Editing a minibinder against HxlR

The target is the putative HTH-type transcriptional activator HxlR from Streptococcus sobrinus.

Target sequence: MVENSCPVKLTLSLISSKWKVLIIHELLSGKKRYGQLERTLSPITKKVLSENLRELETGSLIGRTVYPTKPVKVEYYLTDLGFSLEPILNAMSDWGEAYKRINEG

Starting binder sequence: SERPLRMIRGLKVNIRLFAKSGQLSEKDAKKYLKQIDKLVEKFEKSGGKGVEKLVKGIIKIVKKLIKVALSPFAILIYNQYIKMLEALLQ

Co-folded model of the target and the binder:
């Protein structure tokens, strides 16, 4: 007897916005400051970026480091759990490329 | 740079998750995590020299993981790791 919702639904709840996937993708190359993410993901608003970062943190997919400098420096990074999603994202990309070719044909 | 080590950290999480979910035996997970750790330790002690040797060694371990995987999903993930690791050798 299985009454749990589909595990795919759980995964979607963690990465369900295009902004979350784009943030994860950007952090694959290393840690970034808030301003770097905002510029790269333009035209994302500060409100939307902040909401997506907080949700990713709640899901333990990203972390942040606060440096006690003047001014205060905050950097975002993928956790090890966040990095474990990379092969899943690659498989999704492979499927998307195949889908595009069907529609071009 | 840090790209191979970050990828390997994600791989180790996947191995632990698969063991916890029964998609890989706990015994095999422990065995291959130890082998991965030894390769990473050697790479780090060399001051980061021999990244090609590290990556090739990890590929061999992932191929063994495919042989002992207990689910099609684990096999899918490990094949993606082979692809990702081979891209680092170009």
């Amino acid at each position: 007897m299985v009454e749990n919702s589909c595990p795919v639904k759980l995964t979607l709840s963690l990465i369900s916005s295009k902004w979350k996937v784009l943030i994860i993708h950007e952090l694959l190359s290393g840690k970034k400051r808030y301003g770097q993410l905002e510029r790269t993901l333009s035209p994302i608003t500060k409100k939307v970026l902040s909401e997506n970062l907080r949700e990713l943190e709640t899901g333990s997919l990203i972390g942040r480091t606060v440096y006690p400098t003047k001014p205060v420096k905050v950097e975002y990074y993928l956790t090890d759990l966040g990095f474990s999603l990379e092969p899943i994202l690659n498989a999704m990309s492979d499927w998307g490329e195949a889908y595009k070719r069907i529609n071009e044909g | 740079s840090e790209r191979p080590l970050r990828m390997i950290r994600g791989l180790k999480v996947n191995i632990r998750l698969f063991a916890k979910s029964g998609q890989l035996s706990e015994k095999d997970a422990k065995k291959y995590l130890k082998q991965i750790d030894k390769l990473v330790e050697k790479f780090e002690k060399s001051g980061g020299k021999g990244v090609e040797k590290l990556v090739k060694g990890i590929i061999k371990i992932v191929k063994k993981l495919i042989k002992v995987a207990l689910s099609p999903f684990a096999i899918l993930i490990y094949n993606q790791y082979i692809k990702m690791l081979e891209a680092l050798l170009q």

Nothing here is measured in a lab: the structures and the effect of every edit are computed predictions.

The first variant combines R9H and Q80V, and it ranks far below the starting design, which remains the current lead. In the lead, R9 on the binder's first helix forms a salt bridge with target D80. Binder Q80, on the fourth helix, rests against target P87, N90 and A91 and hydrogen bonds to D94. Histidine is mostly uncharged and valine has no polar side-chain group, so both polar links may be at risk. The variant cannot be placed reliably on the target, and the two effects cannot be separated.

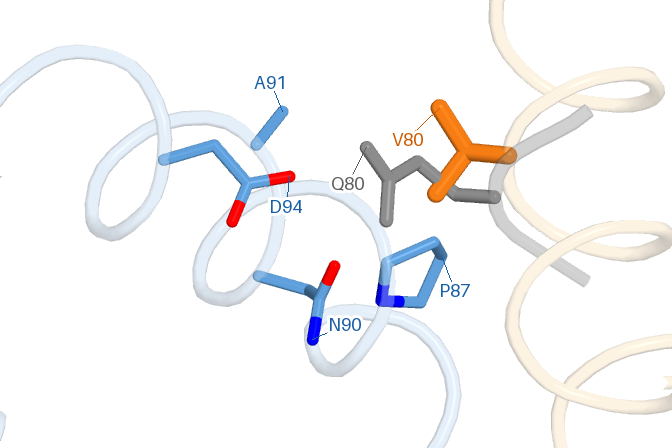
Q80V with target P87, N90, A91 and D94, showing the old side chain in gray, the new one in orange and the target's residues in blue. Only one of the repeated predictions is pictured each time, with dashes for its possible hydrogen bonds; only those that persist from model to model count as bonds in the text.

G10I is predicted to weaken binding greatly. Binder G10, on the first helix, only grazes target D80, F83 and S84, and with isoleucine there the model finds no convincing bound arrangement. A glycine with so little contact can look like a gap to fill, but its small size may be what lets the helix approach the target.

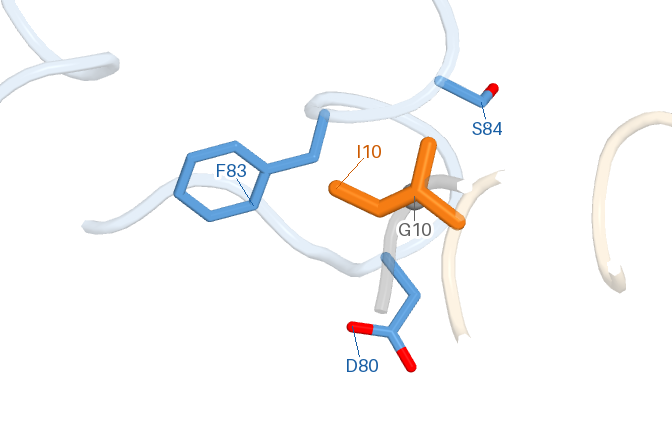
G10I with target D80, F83 and S84.

With R9K, the ranking is essentially unchanged, and the lead keeps its arginine. Lysine still lies against target D80 but, despite its positive charge, does not form the salt bridge. That ion pair therefore seems to contribute little.

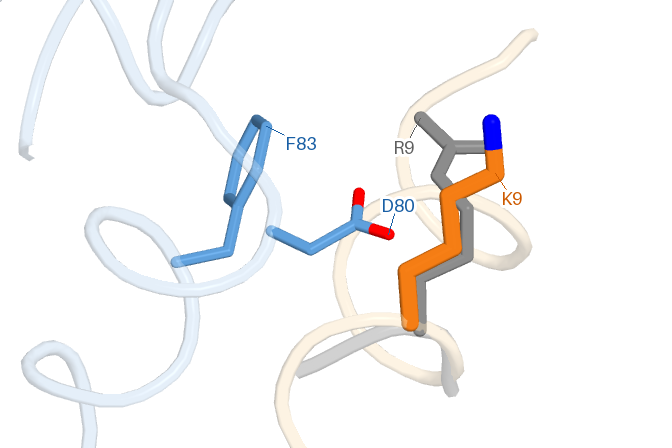
R9K with target D80 and F83.

Q80F ranks lower than the current lead. The phenylalanine covers the same target residues as the binder's glutamine, P87, N90 and A91, but has no group that can hydrogen bond to D94. A larger nonpolar surface apparently does not make up for a polar partner beside this aspartate.

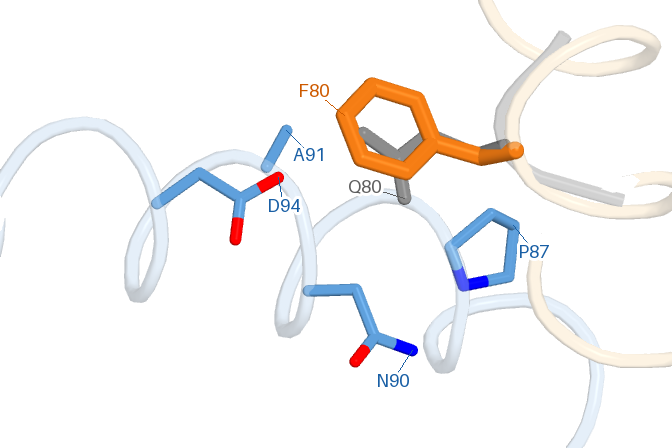
Q80F with target P87, N90, A91 and D94.

Made together, I77Q and Y81R are predicted to weaken binding sharply. Binder I77 and Y81 sit one turn apart on the fourth helix, and both press against target P87. A proline ring offers a nonpolar surface, so surrounding it with an amide and a charged group plausibly spoils a hydrophobic patch. No dependable complex is obtained, and either edit or both could be responsible.

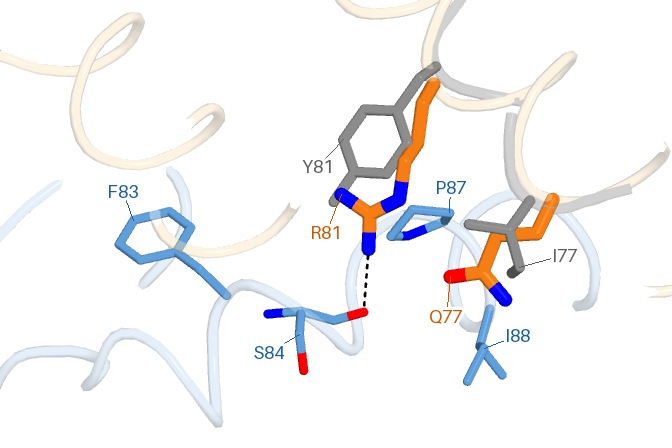
I77Q and Y81R with target F83, S84, P87 and I88.

M84V drops the design far down the ranking. The binder's methionine, on the fourth helix, lies across target E86, P87 and N90, whereas valine loses P87 and only brushes the other two. Both side chains are hydrophobic, so the likely difference is shape: methionine is long and flexible, while valine is short and branches next to the backbone, which also suits a helix less well.

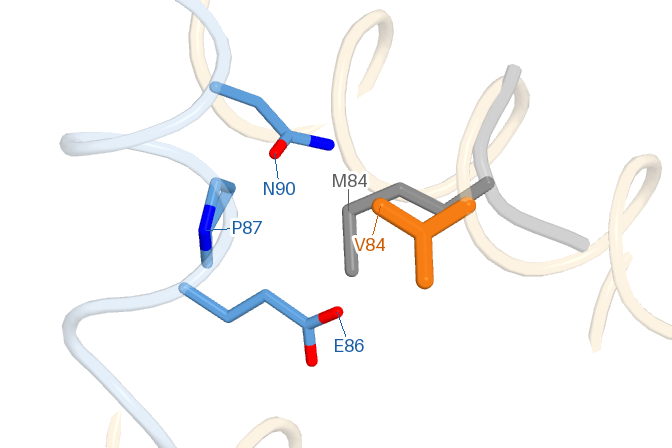
M84V with target E86, P87 and N90.

R9Y leaves predicted binding about where it is, and it is not carried forward. Tyrosine keeps the contact with target D80 and gives up the salt bridge. Since a neutral aromatic residue serves about as well as arginine or lysine, binder position 9 seems to supply surface contact more than charge.

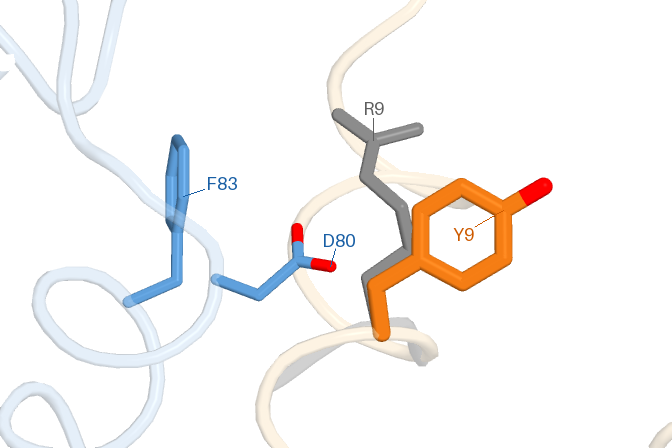
R9Y with target D80 and F83.

The charge reversal R6E ranks level with the current lead, which stays as it is. On the binder's first helix, arginine and glutamate both lean on target F83. Each has a hydrocarbon stretch before its charged tip that could meet the aromatic ring, which may be why the sign of the charge makes so little difference.

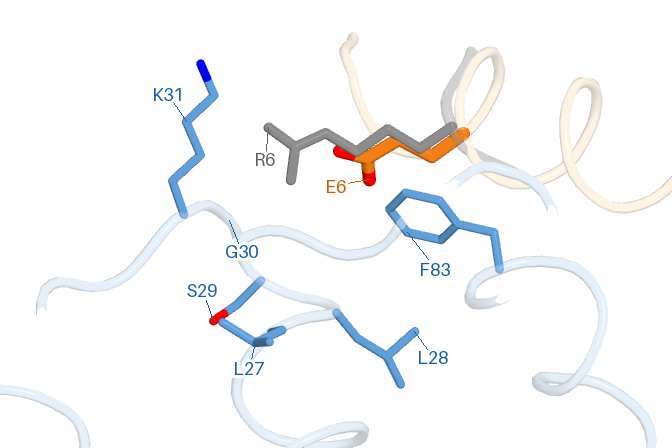
R6E with target F83 and the stretch from L27 to K31.

For V13A, the prediction is weaker binding. Binder V13, on the first helix, fits against target D80, L81 and S84, and alanine reaches only D80. Elsewhere, binder R9 loses its salt bridge to target D80 and binder R6 picks up a contact with target S29. Because position 9 can do without that bridge, the lost packing around the valine is the more likely cause.

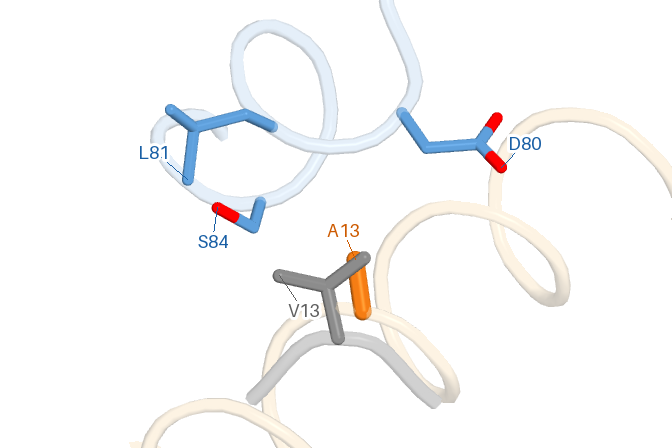
V13A with target D80, L81 and S84.

The pair N14L and Q80H ranks below the current lead. On the first helix, binder N14 hydrogen bonds to the backbone of target S84; leucine trades this for packing against S84 and P87. Histidine at binder position 80 still meets target P87, N90 and A91 but lacks the hydrogen bond to D94. Binder K83 also loses its salt bridge to target D94, and binder M84 its contact with target N90, while binder I77 gains one with target I88. The new packing seems not to repay the lost polar links, though the cost cannot be assigned to either edit.

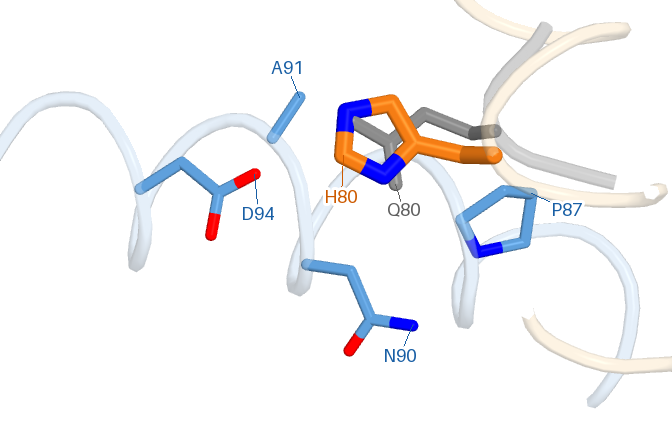
Q80H with target P87, N90, A91 and D94.

G10Q ranks much lower than the current lead. Where the binder's glycine sits lightly against target D80, F83 and S84, glutamine leaves the model without a trustworthy placement for the binder. A flexible polar side chain fares as poorly as the branched nonpolar isoleucine, which points to a shortage of room.

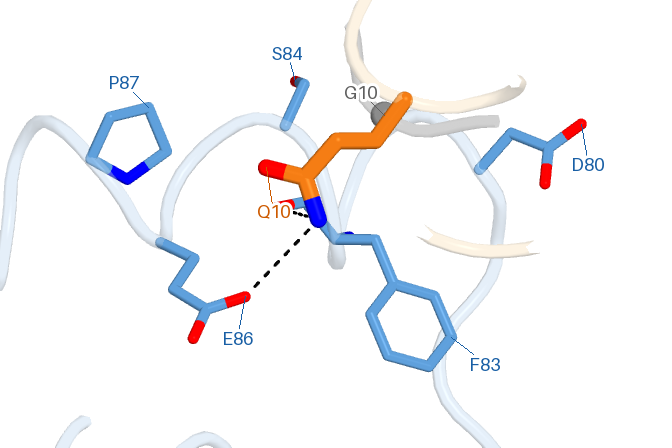
G10Q with target D80, F83, S84, E86 and P87.

V13S is predicted to weaken binding. Like alanine, serine at binder position 13 touches target D80 but falls short of L81 and S84, and its hydroxyl finds no hydrogen bond to the target in exchange. The two results suggest that valine's nonpolar bulk is useful here.

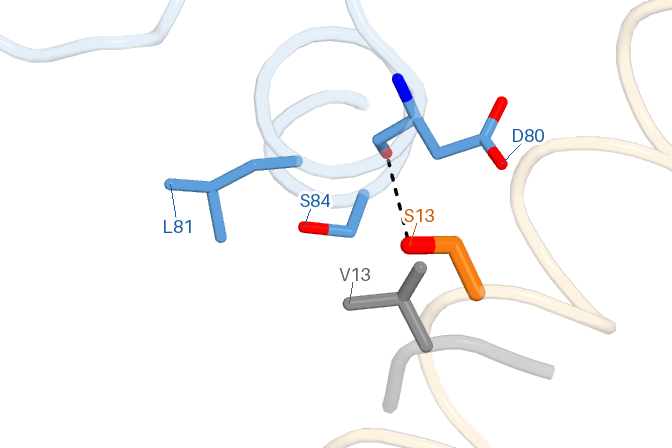
V13S with target D80, L81 and S84.

Combining N14Q with Q80V gives a large fall in rank. The variant has no reliable bound structure to inspect. Glutamine keeps the amide of binder N14 but adds a carbon, which could misalign the hydrogen bond to the backbone of target S84, and valine cannot reproduce the bond from binder Q80 to target D94. Both variants containing Q80V rank far lower, which casts suspicion on it, but it is never tested alone.

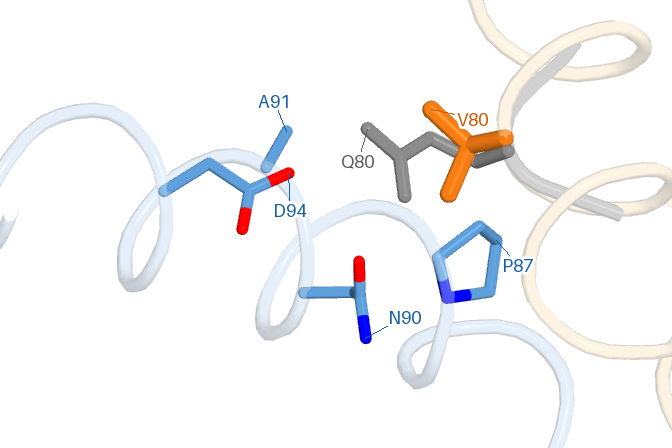
Q80V with target P87, N90, A91 and D94.

G10K is expected to weaken binding severely. One might imagine a lysine at binder position 10 pairing with nearby target D80, yet no credible complex emerges. Nonpolar, polar and charged replacements all give the same result, so the simplest inference is that side chains of this size do not fit against target D80, F83 and S84.

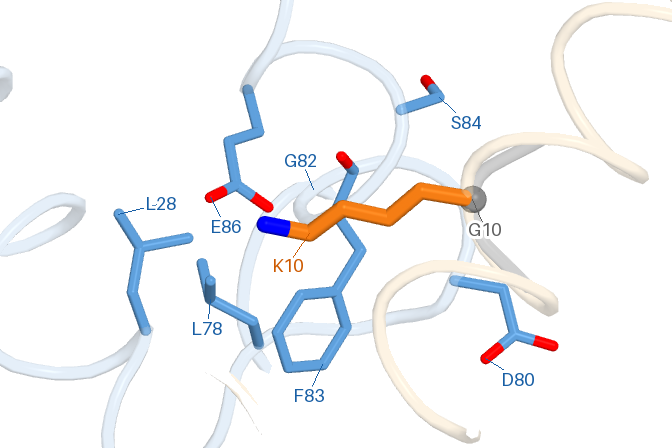
G10K, laid onto the earlier design's pose, with target residues including D80, F83, S84 and E86.

R6N is predicted to strengthen binding, and this variant becomes the current lead. Asparagine keeps the contact that binder position 6 makes with target F83, and binder R9 now rests on F83 as well. Removing the positive charge is unlikely to be the whole reason, since glutamate brings no gain. Perhaps the shorter, neutral side chain lets R9, about one turn along the helix, settle against the ring.

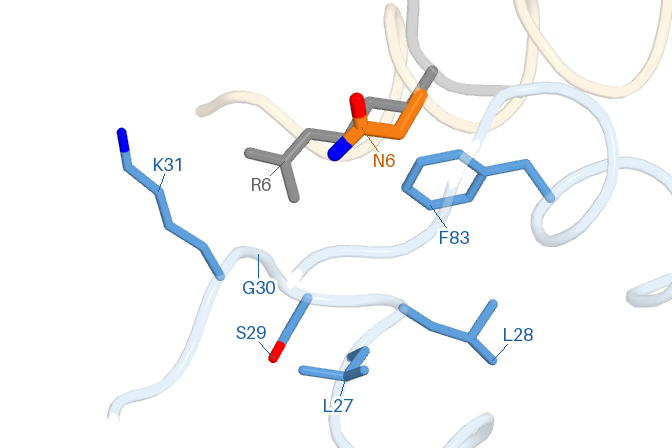
R6N with target F83 and the stretch from L27 to K31.

Added to the R6N design, M7I and I82V rank higher, and both are carried forward in the new lead. On the first helix, binder M7 only skims target E86, and isoleucine makes no lasting target contact. Neither isoleucine nor valine at binder position 82, on the fourth helix, engages the target steadily. Binder Q80 even loses its contact with target A91, and binder M84 its contact with target N90. The contacts do not explain the gain. A change in the binder's own packing is possible, and neither edit can be credited alone.

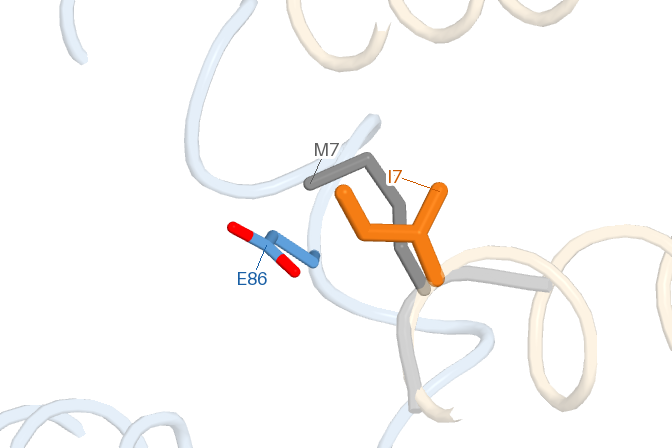
M7I with target E86.

F73Y together with Q80K ranks lower than the current lead. Binder F73, on the fourth helix, has no steady contact with the target, and tyrosine just reaches target I88. Lysine at binder position 80 keeps target P87, exchanges N90 for A91, and replaces the hydrogen bond to D94 with a salt bridge. Binder K83, however, loses its own bridge to that aspartate. The two lysines may be competing for one partner, although a cost from F73Y cannot be excluded.

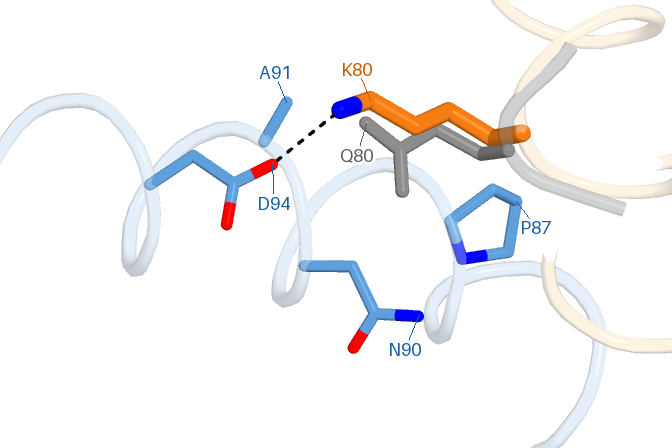
Q80K with target P87, N90, A91 and D94.

Y81A weakens predicted binding and is not kept. The binder's tyrosine lies against target P87, while alanine makes no sustained contact with the target. Binder N14 gains some packing against target S84, apparently too little to compensate. Aromatic rings pair well with proline rings, and this single edit suggests that the pairing matters here.

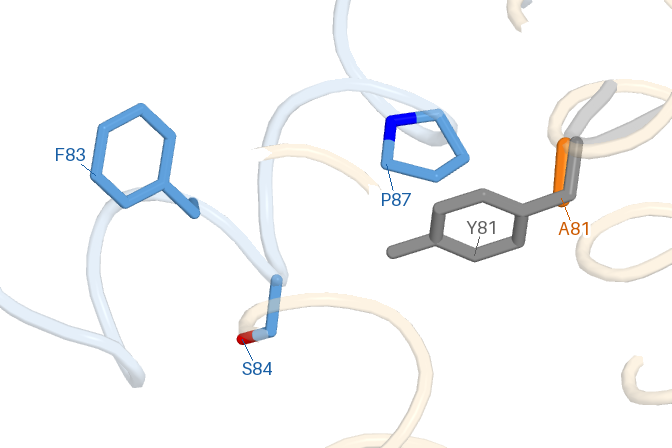
Y81A with target F83, S84 and P87.

The best design overall carries R6N, M7I and I82V. It ranks far above the starting design, and its interface is predicted with confidence.

Final binder sequence: SERPLNIIRGLKVNIRLFAKSGQLSEKDAKKYLKQIDKLVEKFEKSGGKGVEKLVKGIIKIVKKLIKVALSPFAILIYNQYVKMLEALLQ

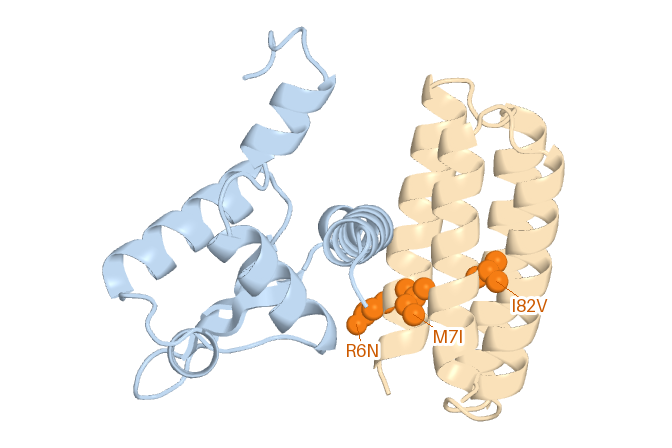
The whole final complex, with the target in pale blue, the binder in pale orange and the side chains that differ from the start as orange spheres.

The predictions favor a binder that lays two helices against the target's helical surface from D80 to D94. On the binder's first helix, they favor glycine at position 10 and the nonpolar bulk of valine at 13, close to target D80 and S84. Asparagine is the best residue tried at position 6, beside target F83, while position 9 accepts arginine, lysine or tyrosine. Binder N14 hydrogen bonds to the backbone of target S84, but it is only ever changed alongside another residue. Binder R3 forms a salt bridge with target E86 whose importance is untested.

On the fourth helix, the predictions favor enclosing target P87 with nonpolar surface, from an aromatic residue at binder position 81, a long methionine at 84 and probably the isoleucine at 77. At target D94 they favor a hydrogen bond from binder Q80 alongside the salt bridge from binder K83, and no variant that replaces Q80 matches its lead. Binder I7 and V82 are favored as a pair, although neither holds a steady target contact. The changes to avoid, on this computed evidence, are bulky side chains at binder position 10, smaller ones at 13, 81 or 84, and trading the polar link to target D94 for nonpolar bulk.